User: The target is a YCII-related domain-containing protein from Bacteroidota.

Target sequence: MRKLKLIWDFKGPDGKKTAEHHLIHLKEYVERKDFDFIASGVEAVSENHHLAFVAVEEANMIEVRDDLRPHRGQLWTKTD

Starting nanobody, numbered sequentially: QVQLVESGGGSVQAGGSLRLSCAASGYTSNILYYGWFRQAPGKEREGVAALDTKGGKTYYADSVKGRFTVSLDNAKNTVYLQMNSLKPEDTALYYCAASFFFVRDYESEEEYLYWGQGTQVTVSA

Advisor: All structures and binding effects here are computed predictions, not measurements.

User: In the binder's CDR3, Phe100 rests against the target's helical Met61 and Ile62, with a backbone hydrogen bond to Arg65. Does Phe100→Leu damage the interface?

Advisor: Yes, binding likely suffers, so the starting design remains the current lead. No reliable complex emerges, leaving the cause unclear.

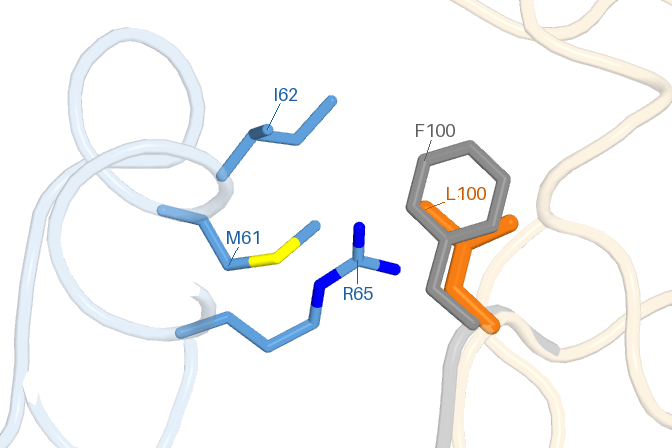
Phe100→Leu beside Met61, Ile62 and Arg65, with the old side chain gray, the new one orange and target residues blue. Here and below, any dashes link polar atoms that lie close in one sampled model; the text follows the consensus of the predictions, so the two can differ.

User: CDR3's Phe102 only grazes the target's His71 and Arg72. Is complex formation favoured or disfavoured by Phe102→Pro?

Advisor: Favoured in the prediction, making this variant the current lead. Pro102 settles against His71, while binder Asn30 gains contact with target Ile62, and binder Leu113 with Met61. Proline restricts the backbone and may hold the loop in a better-fitting shape.

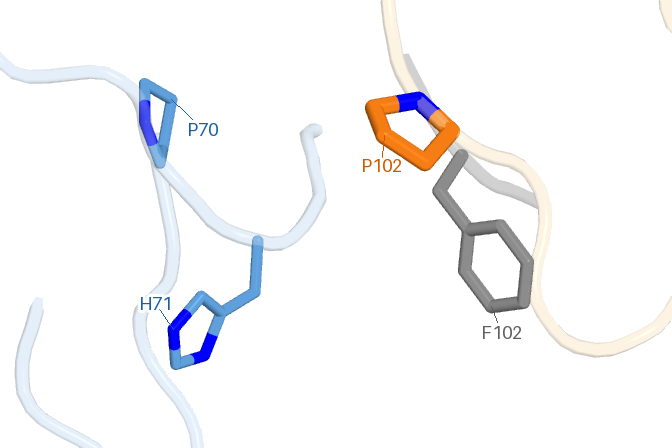
Phe102→Pro beside target Pro70 and His71.

User: With Pro102 in place, Phe100 still touches target Met61, Ile62 and Arg65. What's the verdict on Phe100→Leu now?

Advisor: Unfavourable, with weaker predicted binding. Leu100 keeps Met61 and the backbone bond to Arg65 but loses Ile62, and binder Leu113 leaves Met61. In this setting, the smaller side chain seems to cover the helix less well.

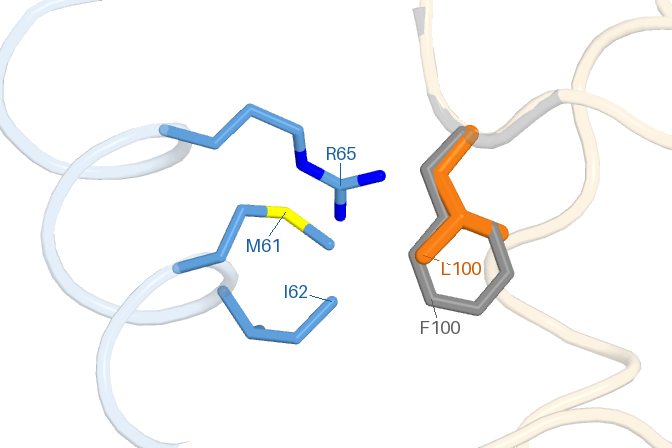
Phe100→Leu beside target Met61, Ile62 and Arg65.

User: Binder Phe101 nestles among target Leu6, Met61, Arg65, Pro70, Arg72 and Gly73. Also in CDR3, Arg104 forms a salt bridge with Asp9 near Lys11 and Arg72, and Tyr114 touches Arg2 and hydrogen-bonds to Glu58. Is the variant with Phe101→Val, Arg104→Trp and Tyr114→Leu a stronger binder?

Advisor: No, it's predicted to be far weaker, with no dependable binding arrangement. Valine may be too short for the pocket, but the substitutions can't be judged separately.

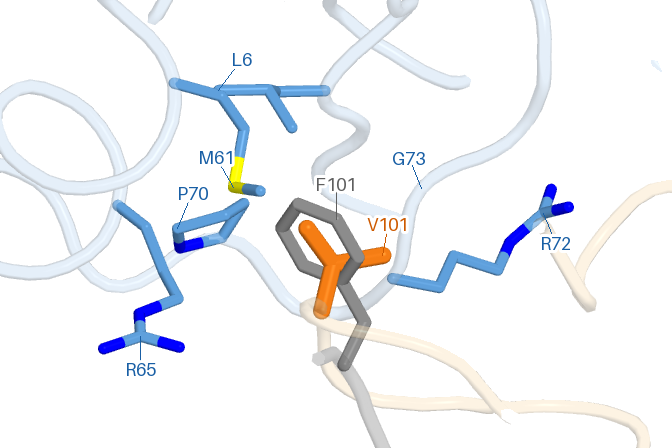
Phe101→Val among target Leu6, Met61, Arg65, Pro70, Arg72 and Gly73.

User: What verdict would you give Phe100→Trp, replacing the ring that lies on target Met61 and Ile62?

Advisor: Unfavourable; predicted binding goes down sharply, and the binder's placement becomes uncertain. Tryptophan's double ring may be too bulky against this helix.

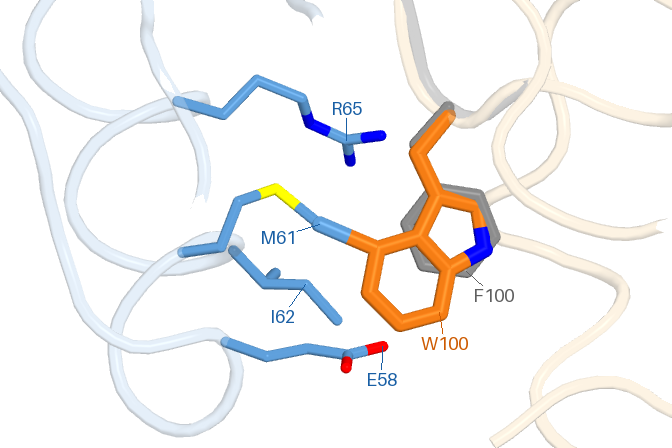
Phe100→Trp beside target Glu58, Met61, Ile62 and Arg65.

User: I'm deciding whether to order Phe101→Leu, which changes the ring between the target's helix and strands. Does it bind better or worse than the current lead?

Advisor: Neither, it's predicted to be about the same and isn't kept. Leu101 retains Leu6, Met61, Arg65 and Gly73 but gives up Pro70 and Arg72. Binder Arg104, Glu110 and Glu111 gain contact with target His71, Gln74 and Arg72 respectively, perhaps compensating. The pocket apparently doesn't require an aromatic ring.

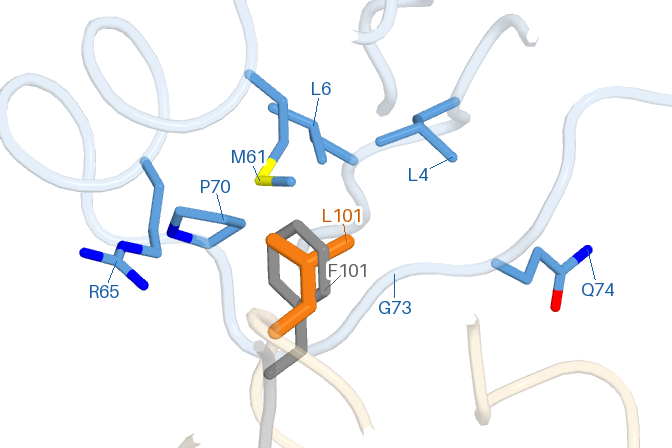
Phe101→Leu among target Leu4, Leu6, Met61, Arg65, Pro70, Gly73 and Gln74.

User: Binder Phe100 lies on the target helix, Pro102 meets His71, and CDR3's Glu111 brushes Gly73. Do Phe100→Trp, Pro102→His and Glu111→Thr damage the interface?

Advisor: Yes, binding likely suffers greatly, and no credible complex forms in the model. Trp100 is very costly alone, so this says little about the other substitutions.

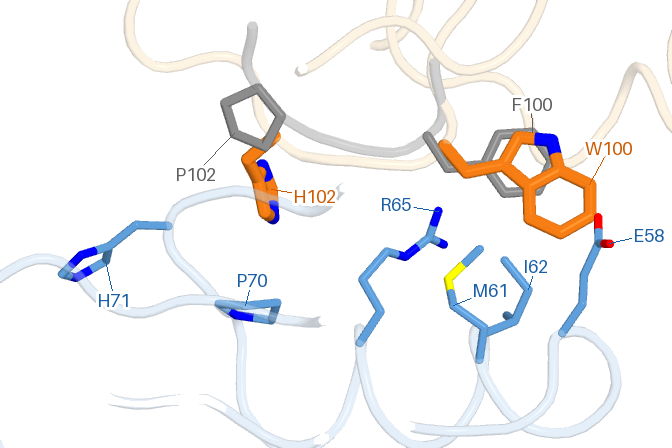
Phe100→Trp and Pro102→His beside target Glu58, Met61, Ile62, Arg65, Pro70 and His71.

User: Binder Pro102 touches target His71, Arg104 pairs with Asp9, and Tyr114 meets Arg2 and Glu58. Is complex formation favoured or disfavoured by Pro102→Gly, Arg104→Glu and Tyr114→Arg?

Advisor: Disfavoured, as modelled. Gly102 hardly reaches His71. Glu104 pairs with target Lys11 but sits near the negative Asp9, while Arg114 pairs with Glu58 but sits near the positive Arg2. Repulsion may offset each new salt bridge, and glycine may loosen the loop.

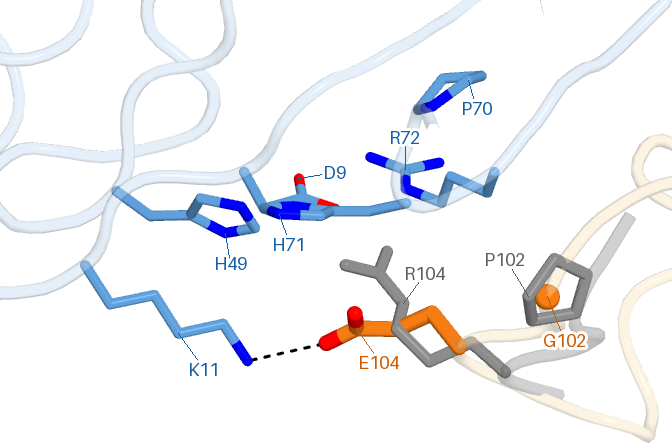
Arg104→Glu and Pro102→Gly near target Asp9, Lys11, His49, Pro70, His71 and Arg72.

User: Along CDR3, Arg104 pairs with target Asp9, Glu110 skims Gln74 and Leu75, and Leu113 contacts Leu4, Met61 and Gln74, with a backbone hydrogen bond to Arg2. What's the verdict on Arg104→Met, Glu110→Asp and Leu113→Thr?

Advisor: Unfavourable, with much weaker predicted binding and no trustworthy placement. Small, polar threonine may cover Leu113's hydrophobic patch poorly, though its effect isn't isolated.

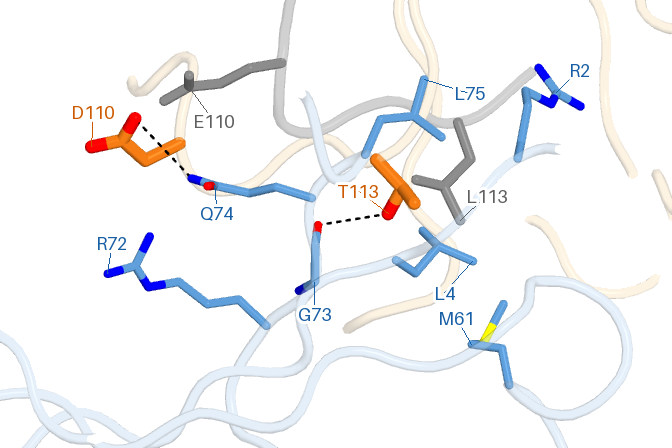
Leu113→Thr and Glu110→Asp near target Arg2, Leu4, Met61, Arg72, Gly73, Gln74 and Leu75.

User: CDR1's Tyr27 lightly touches target Ile62, while binder Phe101 fills the Leu6 and Met61 pocket and Tyr114 bonds to Glu58. Is the variant with Tyr27→Asn, Phe101→Asp and Tyr114→Arg a stronger binder?

Advisor: No, it's expected to be far weaker, and its binding arrangement is unresolved. Burying aspartate's charge among hydrophobic residues is a plausible cause, although the other substitutions may contribute.

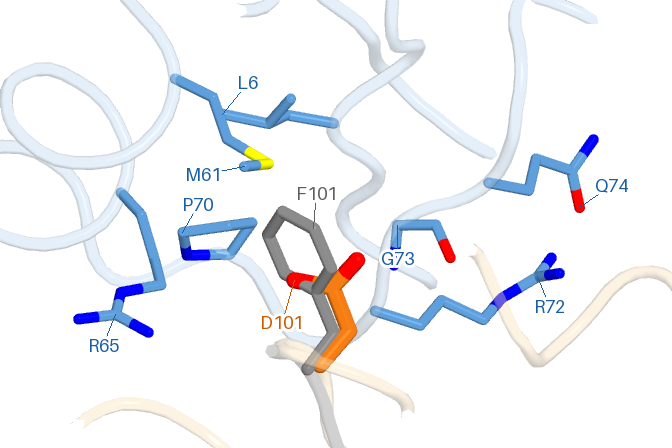
Phe101→Asp, overlaid on the earlier design's pose, among target Leu6, Met61, Arg65, Pro70, Arg72, Gly73 and Gln74.

User: CDR1's Asn30 touches target Ile62 and hydrogen-bonds to Arg65 through both backbone and side chain. What verdict would you give Asn30→Tyr?

Advisor: Unfavourable; computed binding goes down. Tyr30 still leans on Ile62 and Arg65, but both hydrogen bonds disappear. This suggests that polar pairing with Arg65 matters more than bulk.

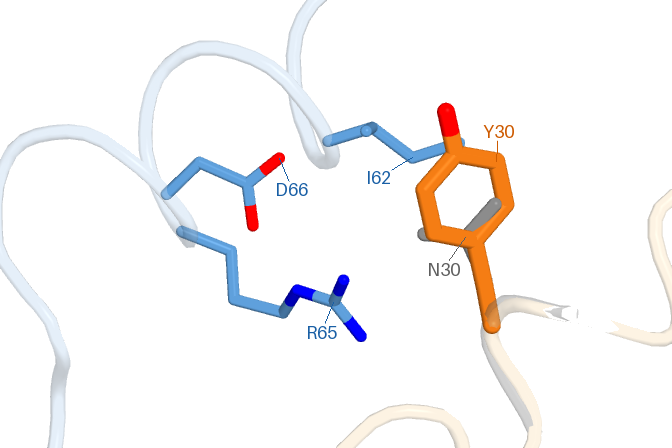
Asn30→Tyr beside target Ile62, Arg65 and Asp66.

User: Binder Asn30 bonds to target Arg65, Phe100 covers Met61 and Ile62, and Phe101 occupies the neighbouring pocket. If I order Asn30→Glu, Phe100→Leu and Phe101→Leu together, should binding be better or worse?

Advisor: Better; predicted binding improves greatly, and this becomes the current lead. Glu30 keeps the backbone bond to Arg65 and adds a salt bridge. Leu100 now reaches both Met61 and Ile62, while Leu101 contacts Leu6, Met61, Arg65 and Gly73. Binder Arg104 gains His71 and sheds its like-charge clashes with Lys11 and Arg72.

Alone, Leu100 is unfavourable and Leu101 neutral. The salt bridge may drive the gain, or the leucines may fit better together, but no variant separates these explanations.

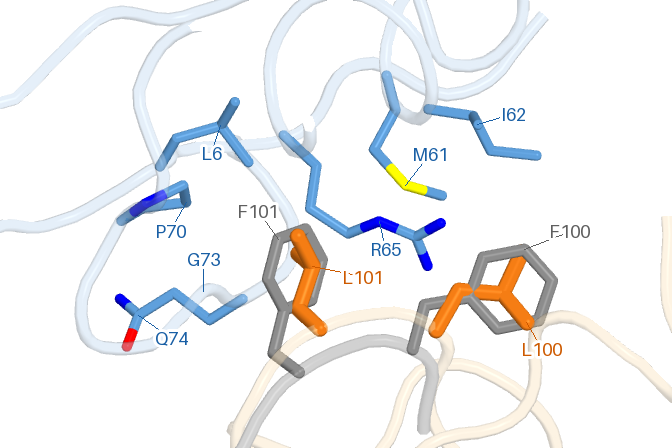
Phe101→Leu and Phe100→Leu among target Leu6, Met61, Ile62, Arg65, Pro70, Gly73 and Gln74.

User: Binder Glu30 now pairs with target Arg65, Arg104 pairs with Asp9 and touches His71 and Arg72, and Glu110 meets Gln74. Do Glu30→Asp, Arg104→Asp and Glu110→Asn damage the interface?

Advisor: Yes, binding likely suffers. Asp30 preserves the salt bridge, but Asp104 puts negative charge beside Asp9, and Asn110 only brushes Gln74. Repulsion and looser contact could both contribute.

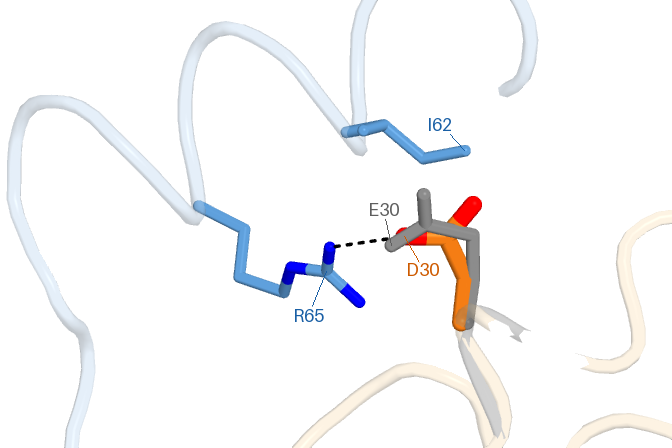
Glu30→Asp beside target Ile62 and Arg65.

User: CDR2's Lys54 and CDR3's Glu109 have no lasting target contact, unlike Arg104 with its bridge to Asp9. Is complex formation favoured or disfavoured by Lys54→Arg, Arg104→Ser and Glu109→Gln?

Advisor: Neither; predicted formation is essentially unaffected, so the current lead stays. Arg54 and Gln109 make no stable contact either. Ser104 keeps Arg72 but loses Asp9 and His71, hinting that the bridge is dispensable.

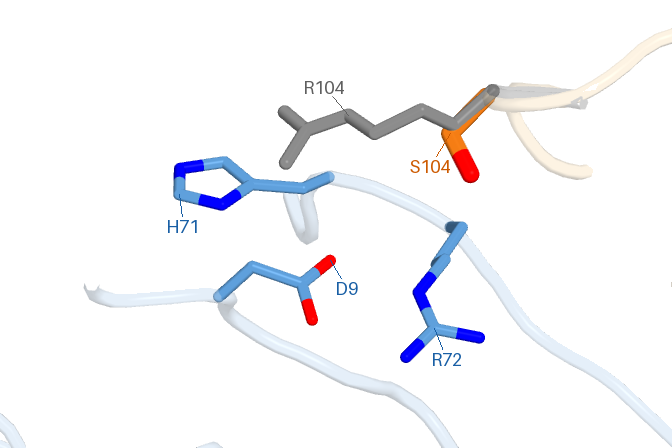
Arg104→Ser beside target Asp9, His71 and Arg72.

User: What's the verdict on Arg104→Ser alone, at the binder's link to target Asp9, His71 and Arg72?

Advisor: Neutral. Predicted binding is about unchanged, and Arg104 stays. Serine again touches only Arg72, so the salt bridge apparently adds little, perhaps because positive target residues lie so close by.

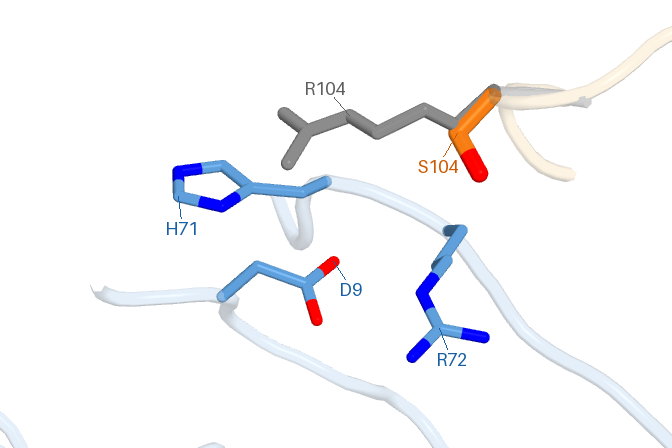
Arg104→Ser alone, beside target Asp9, His71 and Arg72.

User: Binder Glu30 pairs with target Arg65, Pro102 rests on His71 and Arg72, and Glu111 pairs with Arg72. Is the variant with Glu30→Gln, Pro102→His and Glu111→Gln a stronger binder?

Advisor: No, it's far weaker in the prediction. Both salt bridges vanish: Gln30 keeps only a hydrogen bond to Arg65, and Gln111 just skims Gly73 and Gln74. His102 makes only glancing contacts. Lost charge pairing and a less constrained loop are both plausible causes.

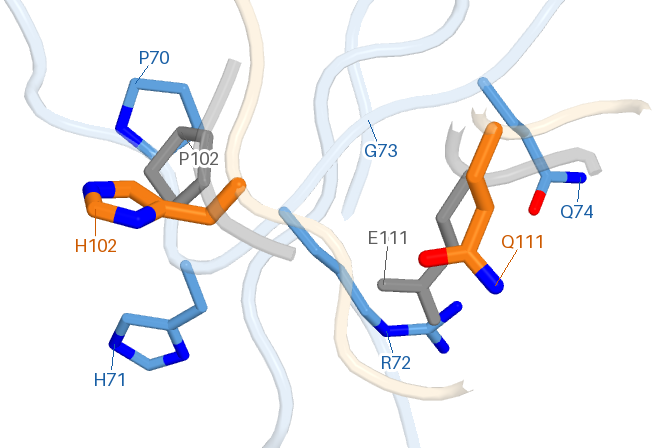
Pro102→His and Glu111→Gln beside target Pro70, His71, Arg72, Gly73 and Gln74.

User: CDR3's Asp105 has no persistent target contact. What verdict would you give Asp105→Ser?

Advisor: Neutral; predicted binding is flat, and the substitution isn't kept. Ser105 also stays clear of the target, which probably explains this, although binder Pro102 loses contact with Arg72.

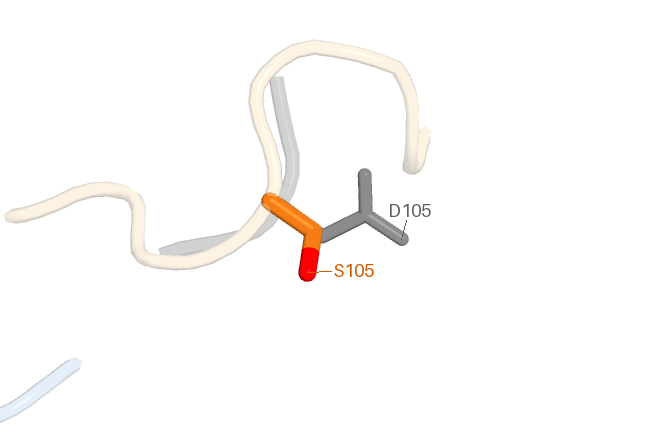
Asp105→Ser, with no target residue close enough to draw.

User: Which design is best overall, and what does this target want?

Advisor: The best carries Asn30→Glu, Phe100→Leu, Phe101→Leu and Phe102→Pro. It is predicted to bind far better than the start, with a confidently modelled interface.

Final sequence: QVQLVESGGGSVQAGGSLRLSCAASGYTSEILYYGWFRQAPGKEREGVAALDTKGGKTYYADSVKGRFTVSLDNAKNTVYLQMNSLKPEDTALYYCAASLLPVRDYESEEEYLYWGQGTQVTVSA

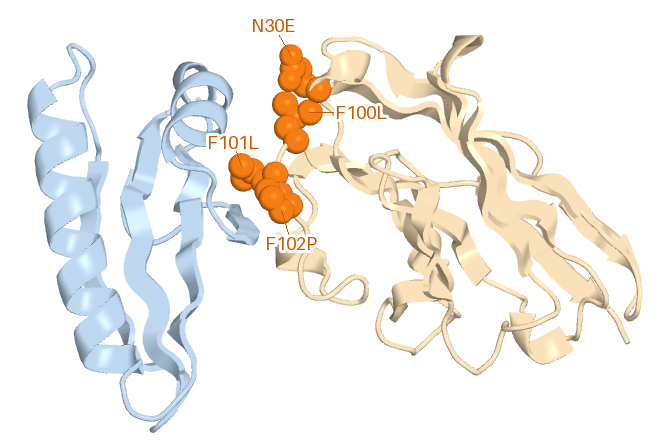
The final complex, with the target pale blue, the binder pale orange and side chains that differ from the start as orange spheres.

The predictions favour hydrophobic side chains at binder positions 100 and 101, covering target Met61, Ile62 and Leu6, with Leu113 against Leu4. Paired leucines do best alongside Glu30, though Leu100 is unfavourable as a lone substitution. They also favour proline at 102 against His71, and designs with glutamates at 30 and 111 facing target Arg65 and Arg72. Binder Tyr114 retains its hydrogen bond to Glu58, while positions 104 and 105 tolerate serine.

They argue against tryptophan at 100 and tyrosine at 30. On evidence from combined substitutions only, they also discourage short or charged residues at 101, threonine at 113, acids at 104 beside target Asp9, and replacing Pro102 or neutralising the glutamates at 30 and 111.